# Side-chain requirements of a minibinder against an alphaproteobacterial globin

The target was a globin from Alphaproteobacteria, with the sequence: MTAHQTDHAVMEDSLEALGDRYDGIAAELFDRFIADHPHYAPVFLNPEAARERMTRETLEAMLGLAAGEWWVDHAVTNFIDLHHNYADFTPHDYAAWFALVIETMASRAGADWPAGASAAWQRQADGLVARVATVDRNSEVPVRT

The starting design was a 63-residue minibinder: SEEVVKEFLEIKKEIQAILREIHKSTTDPEIKKLILEIFMILHDLFYVLVDAVKEEEEEEEEQ

Computed backbone of the complex, before any changes:
């Protein structure tokens, strides 16, 4: 019987492979995101706390989605509602953040990054972006024809 | 259950709407900062609630 690894299992393996190279990743992620989106820099009043929270919650949401956890849809609502107090982030902004998280982890892990790990993480990121788009649509006043 | 989490999110939206109006109408930077801190507290409270519901569901599955 061929062992069939789930996205969740591959993603967990990738985090183990990343190991201590995770240290300081939130600062790098935030700096790179702001470099690509400088108009968001003033939005973050306490960037040190924000970047640690954003990084942790992003990883937990993607892992939870891969595991089929019920709370992930609600977590998407929770962070959209939070972020709307600061700026109007779009689904494209979330997609850019997720892609950056995956790219940065892969870069730090280097040769230790498992085959197929980036694709497994990306499938979950795509799923989260779809959910973000759904929550944004439900928060708008519908225009019916 | 999951319904409790949904109810929390609706209550949080109502609280945040009120706080946004206060944030918009005040010029006191300390009040603005406190309101932003309350937003973060409500955000973090969501995860406390999710963990409590997860524990309840795990007990039900063991039966």
């Amino acid at each position: 019987m061929t062992a069939h690894q789930t996205d969740h299992a591959v993603m967990e393996d990738s985090l183990e492979a990343l190991g201590d190279r995770y240290d300081g990743i939130a600062a790098e992620l935030f700096d790179r995101f702001i470099a690509d989106h400088p108009h968001y820099a003033p939005v973050f009043l306490n960037p040190e706390a924000a970047r640690e929270r954003m990084t942790r919650e992003t990883l937990e949401a993607m892992l939870g989605l891969a595991a089929g956890e019920w709370w992930v849809d609600h977590a998407v609502t929770n962070f959209i509602d939070l972020h709307h107090n600061y700026a109007d982030f779009t689904p494209h902004d979330y997609a850019a953040w997720f892609a950056l998280v995956i790219e940065t982890m892969a870069s730090r892990a280097g040769a230790d990054w498992p085959a197929g790990a980036s694709a497994a993480w990306q499938r979950q990121a795509d799923g989260l972006v779809a959910r973000v788009a759904t929550v944004d649509r439900n928060s708008e006043v519908p225009v019916r024809t | 259950s999951e319904e409790v989490v949904k109810e929390f999110l609706e209550i949080k939206k109502e609280i945040q709407a009120i706080l946004r109006e206060i944030h918009k109408s005040t010029t006191d930077p300390e009040i603005k900062k406190l309101i932003l801190e309350i937003f973060m507290i409500l955000h973090d409270l969501f995860y406390v609630l999710v963990d409590a519901v997860k524990e309840e569901e795990e007990e039900e599955e063991e039966q």

The site lay mainly along the target helix running from Trp71 to Tyr86, together with Arg53 and Glu57 of a neighbouring helix and the loop residues Leu45 and Trp70. Helix 1 of the starting binder ran past the target's Trp70, His74, Asn78, Asp81 and Asn85. Helix 2 returned alongside it, from the target's Leu45 and Tyr86 to the two tryptophans.

All structures and binding outcomes described here were computed, and none was measured. Each candidate was made from, and compared with, the best design so far, called the reference. Edits were carried forward only when their candidate became the new reference.

## The paired helices and the centre of the site

The first candidate changed Tyr47 to Met and Lys54 to Gln, both in helix 2, and computed binding went down sharply. In the reference, Tyr47 had rested against the target's Glu57, and Lys54 against its Trp71. The edited binder could not be placed reliably on the target, so there were no new contacts to compare, and the loss could not be assigned to either edit.

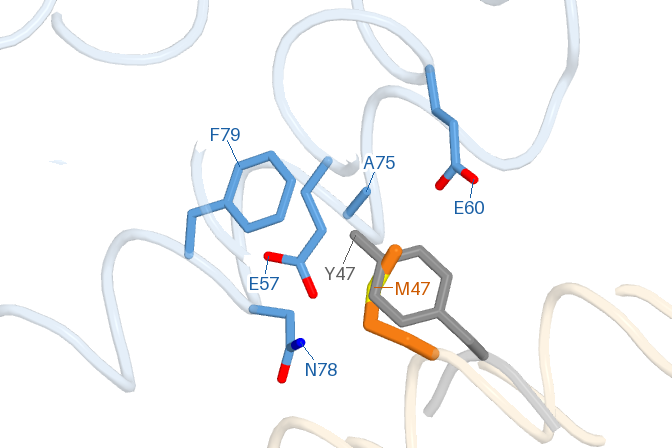
The binder edit Tyr47 to Met, with the old side chain in gray, the new one in orange, and target residues including Glu57, Ala75 and Asn78 in blue. Here and below, any dashes link polar atoms that lie close in one sampled model; the discussion ignores those that don't recur across predictions.

Changing Asp44 to Pro, in the middle of helix 2, was predicted to impair binding. The aspartate had formed a salt bridge with the target's Arg53, although it also lay near the like charge of target Glu57. Proline touched Arg53 without pairing with its charge, and binder Leu36 and Met40 lost their contacts with target Leu45 and Arg53, respectively. Proline lacks the amide hydrogen needed for helical hydrogen bonding, so a local distortion may have contributed.

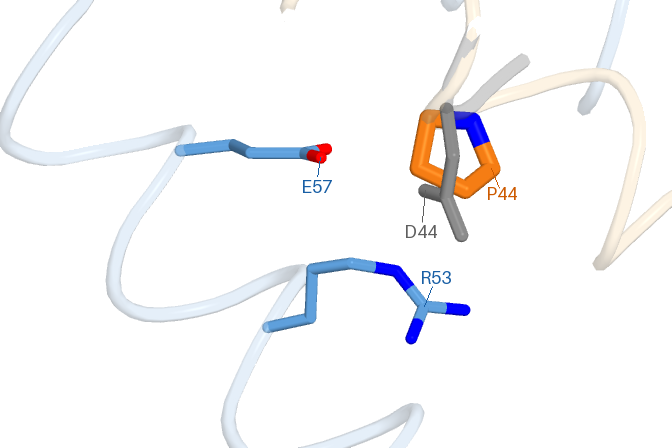
The binder edit Asp44 to Pro, beside target Arg53 and Glu57.

A candidate with two edits in helix 1, Lys6 to Gln and Arg20 to Leu, was inferior by the score. Gln6 kept the lysine's contact with target His74 and added a hydrogen bond to it. Leu20, however, only grazed target Asn85, to which the arginine had been hydrogen-bonded. The loss of that long polar side chain seemed the likelier cause, though the edits were not tested apart.

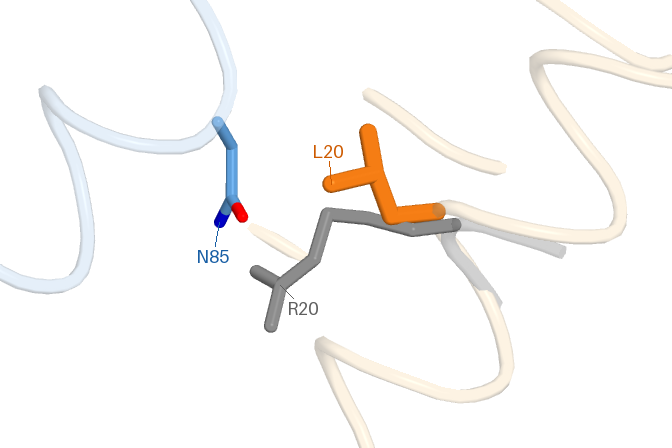
The binder edit Arg20 to Leu, beside target Asn85.

Leu9 to Met in helix 1, combined with Phe46 to Asp in helix 2, was predicted to destabilize the complex severely. Methionine retained the leucine's contacts with target His74, Thr77 and Asn78. The phenyl ring had covered target His74, Ala75 and Asn78, whereas Asp46 gained a hydrogen bond to His74 but no longer reached Ala75. Binder Glu2 and Lys6 also lost hold of that histidine. Placing a small, strongly hydrated carboxylate where a ring had been probably cost more than the new bond returned.

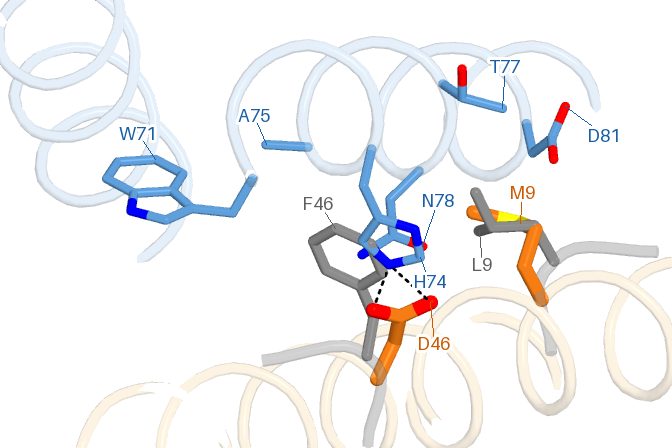
The binder edits Leu9 to Met and Phe46 to Asp, with target residues including His74, Ala75, Thr77 and Asn78.

With Lys13 to His in helix 1 and His43 to Phe in helix 2, computed binding fell steeply. Phe43 occupied the histidine's place among target Glu57, Asn78, Phe79 and Leu82 and kept the backbone hydrogen bond with Asn78, but the side-chain hydrogen bonds to Glu57 and Asn78 were gone. His13 formed a hydrogen bond to target Asp81, which the lysine had simply touched, and binder Lys12 and Gln16 gained polar contacts there too. These gains did not compensate, suggesting that position 43 needed the polar atoms of its ring as well as its shape.

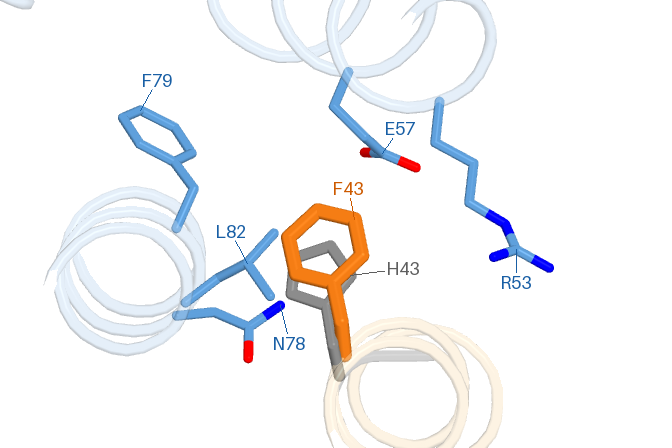
The binder edit His43 to Phe, among target Arg53, Glu57, Asn78, Phe79 and Leu82.

The next candidate paired Met40 to Ile with Phe46 to Lys, both in helix 2, and was far inferior by the score. Met40 had lain against target Arg53 and Leu82, and Phe46 against target His74, Ala75 and Asn78. No dependable model of the new complex emerged. The result was consistent with a charge being unwelcome at position 46, although isoleucine, whose branching is less favourable in a helix than methionine's straight chain, may have shared the blame.

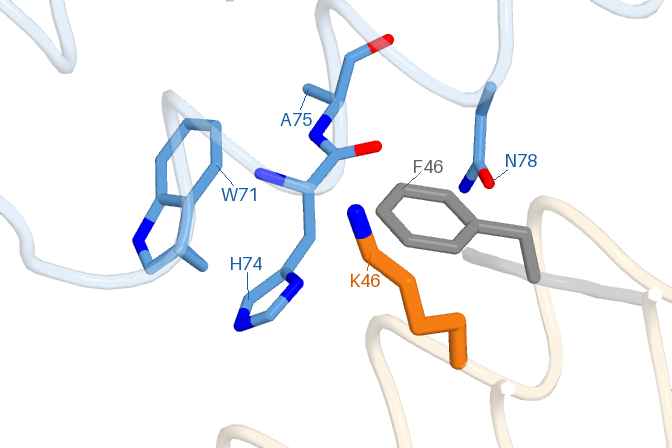
The binder edit Phe46 to Lys, with target Trp71, His74, Ala75 and Asn78.

Val5 to Ala in helix 1 and Tyr47 to Asp in helix 2 were together predicted to impair binding greatly. Alanine still touched target Trp70 and His74, but Asp47 set a negative charge beside target Glu57, where the tyrosine had made a close contact. Binder Phe46 also parted from target Ala75. Charge repulsion and the loss of aromatic surface plausibly outweighed a new salt bridge between binder Lys12 and target Asp81.

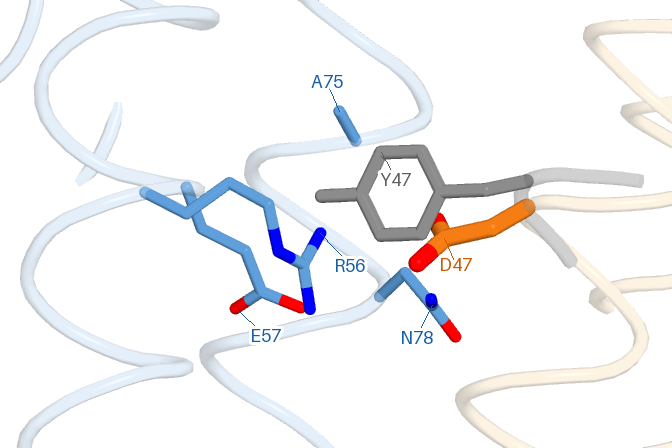
The binder edit Tyr47 to Asp, with target Arg56, Glu57, Ala75 and Asn78.

Changing Lys13 to Tyr and Tyr47 to His brought computed binding down by a wide margin. Tyr13 lay against target Thr77 and Asp81, His47 hydrogen-bonded to target Glu57, and binder Lys12, Gln16 and Arg20 all gained polar contacts with Asp81. Meanwhile, binder Leu9 separated from target Thr77 and Asn78, and binder Val50 from target Trp70. The added polar contacts appeared to be a poor exchange for this packing. Every replacement of Tyr47 had accompanied a large loss, which pointed to a role for its large neutral ring, although each had come with a second edit.

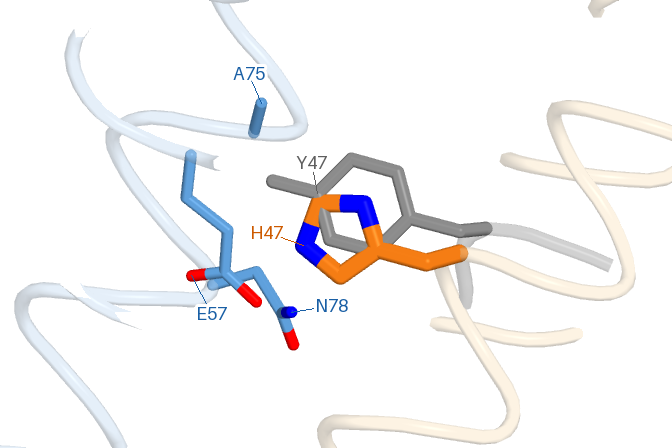
The binder edit Tyr47 to His, with target Glu57, Ala75 and Asn78.

## The surface around target Arg53, Asn85 and Tyr86

Glu2 to Arg, at the start of helix 1, and Met40 to Glu, in helix 2, were jointly predicted to improve binding. Where methionine had offered only packing, Glu40 formed a salt bridge with target Arg53 and a hydrogen bond to target Tyr86, both natural partners for a carboxylate. Arg2 stayed against target Trp70 but gave up the glutamate's contacts with target His74. Elsewhere, binder Lys12 gained a salt bridge with target Asp81, and the binder's own Glu57 lost its hydrogen bond to target Trp70. The contacts suggested Glu40 as a source of the gain, but this candidate did not separate the edits. Both were carried forward in the new reference.

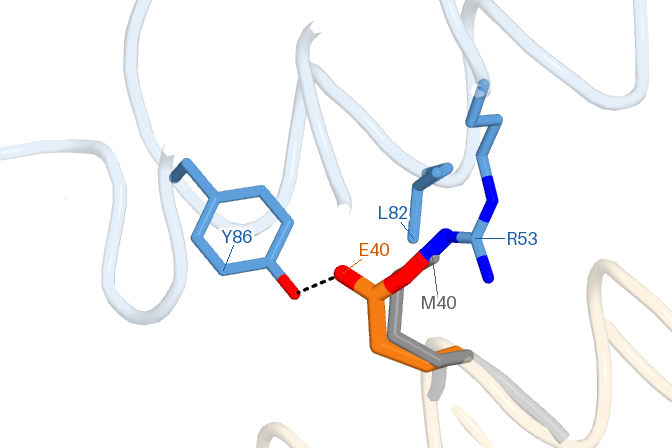
The binder edit Met40 to Glu, with target Arg53, Leu82 and Tyr86.

The single edit Leu36 to Phe, early in helix 2, was predicted to stabilize the complex further. Leucine had touched target Leu45 and Tyr86. Phenylalanine kept both and also reached the target's Asn85, along with Pro142 and Arg144 in its C-terminal loop. The broader ring seemed to fill space between the target's helix and loops that leucine had left open. This candidate became the reference.

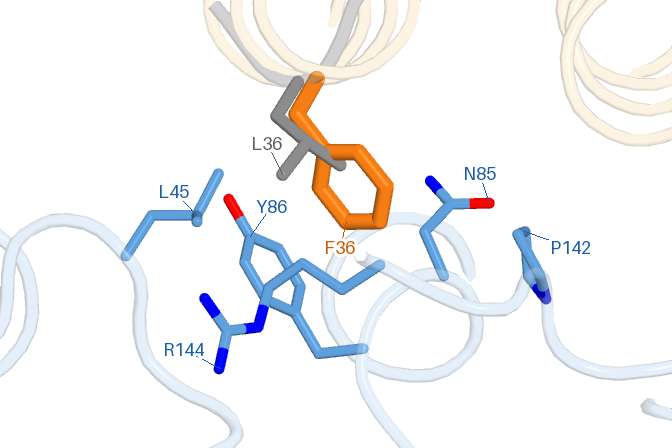
The binder edit Leu36 to Phe, among target Leu45, Asn85, Tyr86, Pro142 and Arg144.

When Gln16 was changed to Asn in helix 1, computed binding went down. Glutamine had hydrogen-bonded to target Asn85, whereas asparagine, with the same amide on a chain one methylene shorter, merely brushed target Asp81 and Asn85. A contact that binder His23 made with target Val143 in the reference also disappeared. Since the functional group was unchanged, reach was the likely difference.

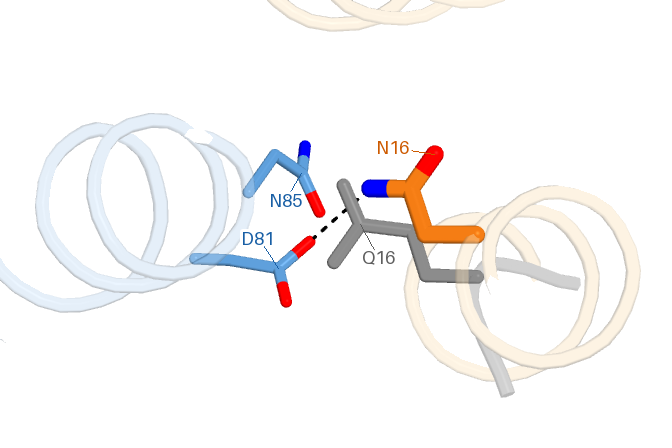
The binder edit Gln16 to Asn, beside target Asp81 and Asn85.

Glu40 to Lys, a reversal of charge in helix 2, was predicted to destabilize the complex. The salt bridge with target Arg53 and the hydrogen bond to target Tyr86 both vanished, leaving the lysine in marginal contact with target Leu82 and Tyr86. Binder Phe36 also drew away from target Leu45. This isolated edit supported the view that an acidic group suited the position facing Arg53.

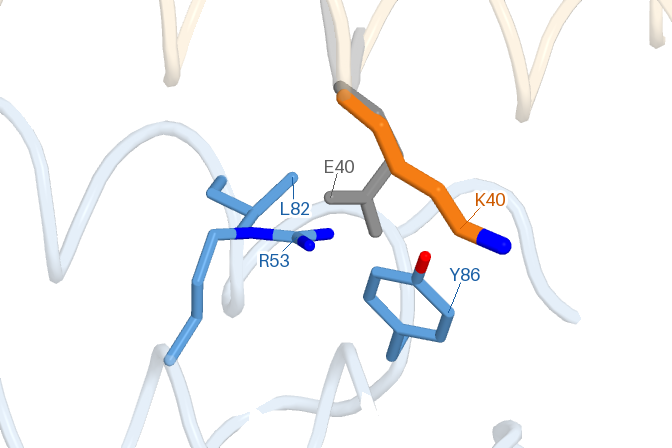
The binder edit Glu40 to Lys, with target Arg53, Leu82 and Tyr86.

## Along the target helix and its tryptophan end

A candidate combining Leu9 to Ile with Asp44 to Leu was inferior to the reference by the score. Leu9 had spanned target His74, Thr77 and Asn78, but isoleucine, which branches closer to the backbone, met only Asn78. Asp44 made just a glancing contact with target Arg53 in this reference, and Leu44 found no steady partner. Binder Arg20 gained a hydrogen bond to the backbone of target Val141. Reduced packing at position 9 offered the clearest explanation, although a cost at position 44 could not be excluded.

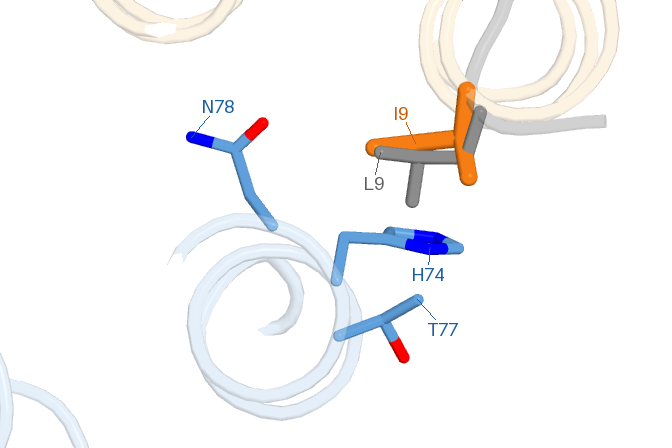
The binder edit Leu9 to Ile, with target His74, Thr77 and Asn78.

Near the start of helix 1, Arg2 to Met and Val5 to Thr together lowered computed binding. Met2 lay against target Trp70, as arginine had. Thr5 also kept its contact with Trp70 but exchanged the valine's packing against target His74 for a hydrogen bond. A hydroxyl must shed water to enter an interface, which may have been costly here, but the contacts changed too little to explain the result firmly.

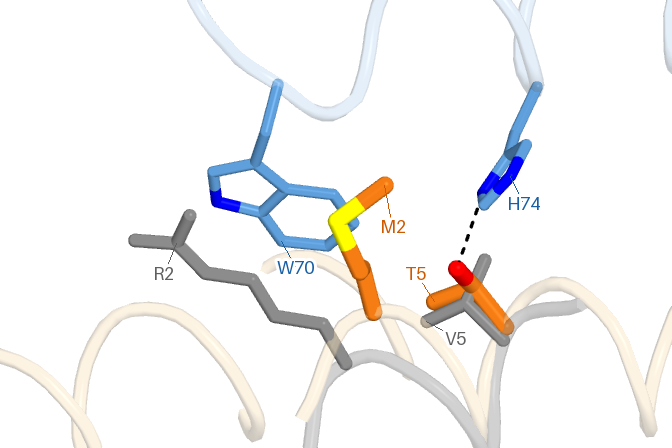
The binder edits Val5 to Thr and Arg2 to Met, beside target Trp70 and His74.

Changing the binder's Leu9 to Gln and its Glu57 to Ala was predicted to impair binding. Gln9 made a hydrogen bond to the backbone of target His74 in place of the leucine's packing across target His74, Thr77 and Asn78. The glutamate, late in helix 2, had scarcely reached target Trp70, and alanine had no lasting contact. Binder Phe39 gained a contact with target Val143. As with isoleucine, the loss of leucine's nonpolar fit seemed the more probable cause.

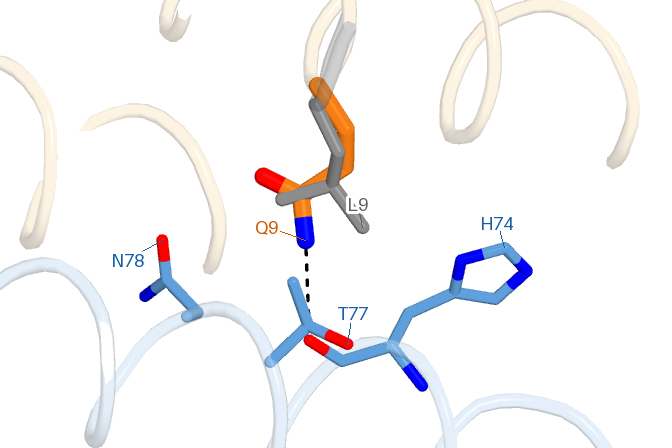
The binder edit Leu9 to Gln, with target His74, Thr77 and Asn78.

## The contact face of helix 2

With the single edit Glu40 to Asp, computed binding declined. Aspartate preserved the salt bridge with target Arg53 and the hydrogen bond to target Tyr86, and binder Phe39 again reached target Val143. The shorter side chain, however, lacked the contact that Glu40 made with target Leu82 in the reference. Charge therefore seemed to be only part of the requirement, with glutamate's extra methylene perhaps supplying both packing and a better geometry for the polar bonds.

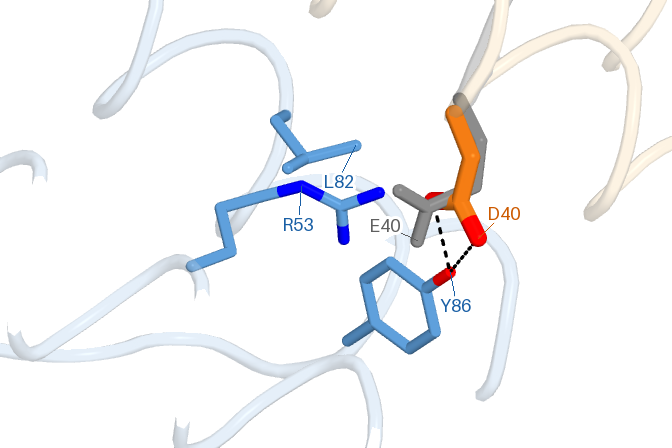
The binder edit Glu40 to Asp, with target Arg53, Leu82 and Tyr86.

Phe39 to Gly together with Val50 to Pro was predicted to destabilize the complex greatly. Phe39 had rested on target Asn85, and Val50 on target Trp70 and Trp71. The modelled placement of this candidate was too uncertain for new contacts to be read. Glycine and proline both disfavour helices, so the edits may have weakened helix 2 itself as well as altering its nonpolar face.

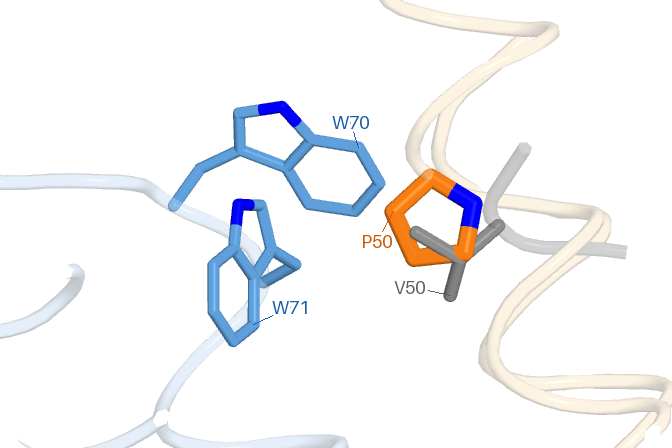
The binder edit Val50 to Pro, beside target Trp70 and Trp71.

## The interface as a whole

The best design carried Glu2 to Arg, Leu36 to Phe and Met40 to Glu. It was far superior to the starting design by the score, and its interface was predicted with confidence.

Its sequence was: SREVVKEFLEIKKEIQAILREIHKSTTDPEIKKLIFEIFEILHDLFYVLVDAVKEEEEEEEEQ

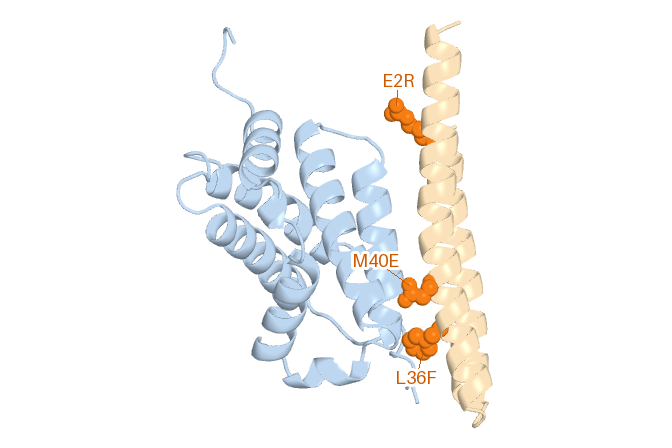
The whole final complex, with the target in pale blue, the binder in pale orange, and the changed binder side chains Arg2, Phe36 and Glu40 as orange spheres.

The predictions favoured a binder that combined nonpolar packing with polar groups of the proper length. Single edits gave the clearest evidence: an aromatic ring at binder position 36 to reach from target Leu45 and Tyr86 to the C-terminal loop, glutamate at 40 to engage target Arg53, Leu82 and Tyr86, and glutamine at 16 to reach target Asn85. Paired edits suggested, less directly, keeping binder His43 for its hydrogen bonds to target Glu57 and Asn78, Phe46 over target His74 and Ala75, and Tyr47 against target Glu57. They similarly favoured the binder's nonpolar Val5, Leu9, Phe39 and Val50, and its long, polar Arg20.

The predictions disfavoured placing like charges beside target Arg53 or Glu57, putting a charge at binder position 46, shortening the side chains at 16 and 40, and introducing helix-breaking residues into helix 2. Candidates that gained hydrogen bonds while giving up the packing of binder Val5, Leu9 or Phe46 were consistently predicted to bind less well.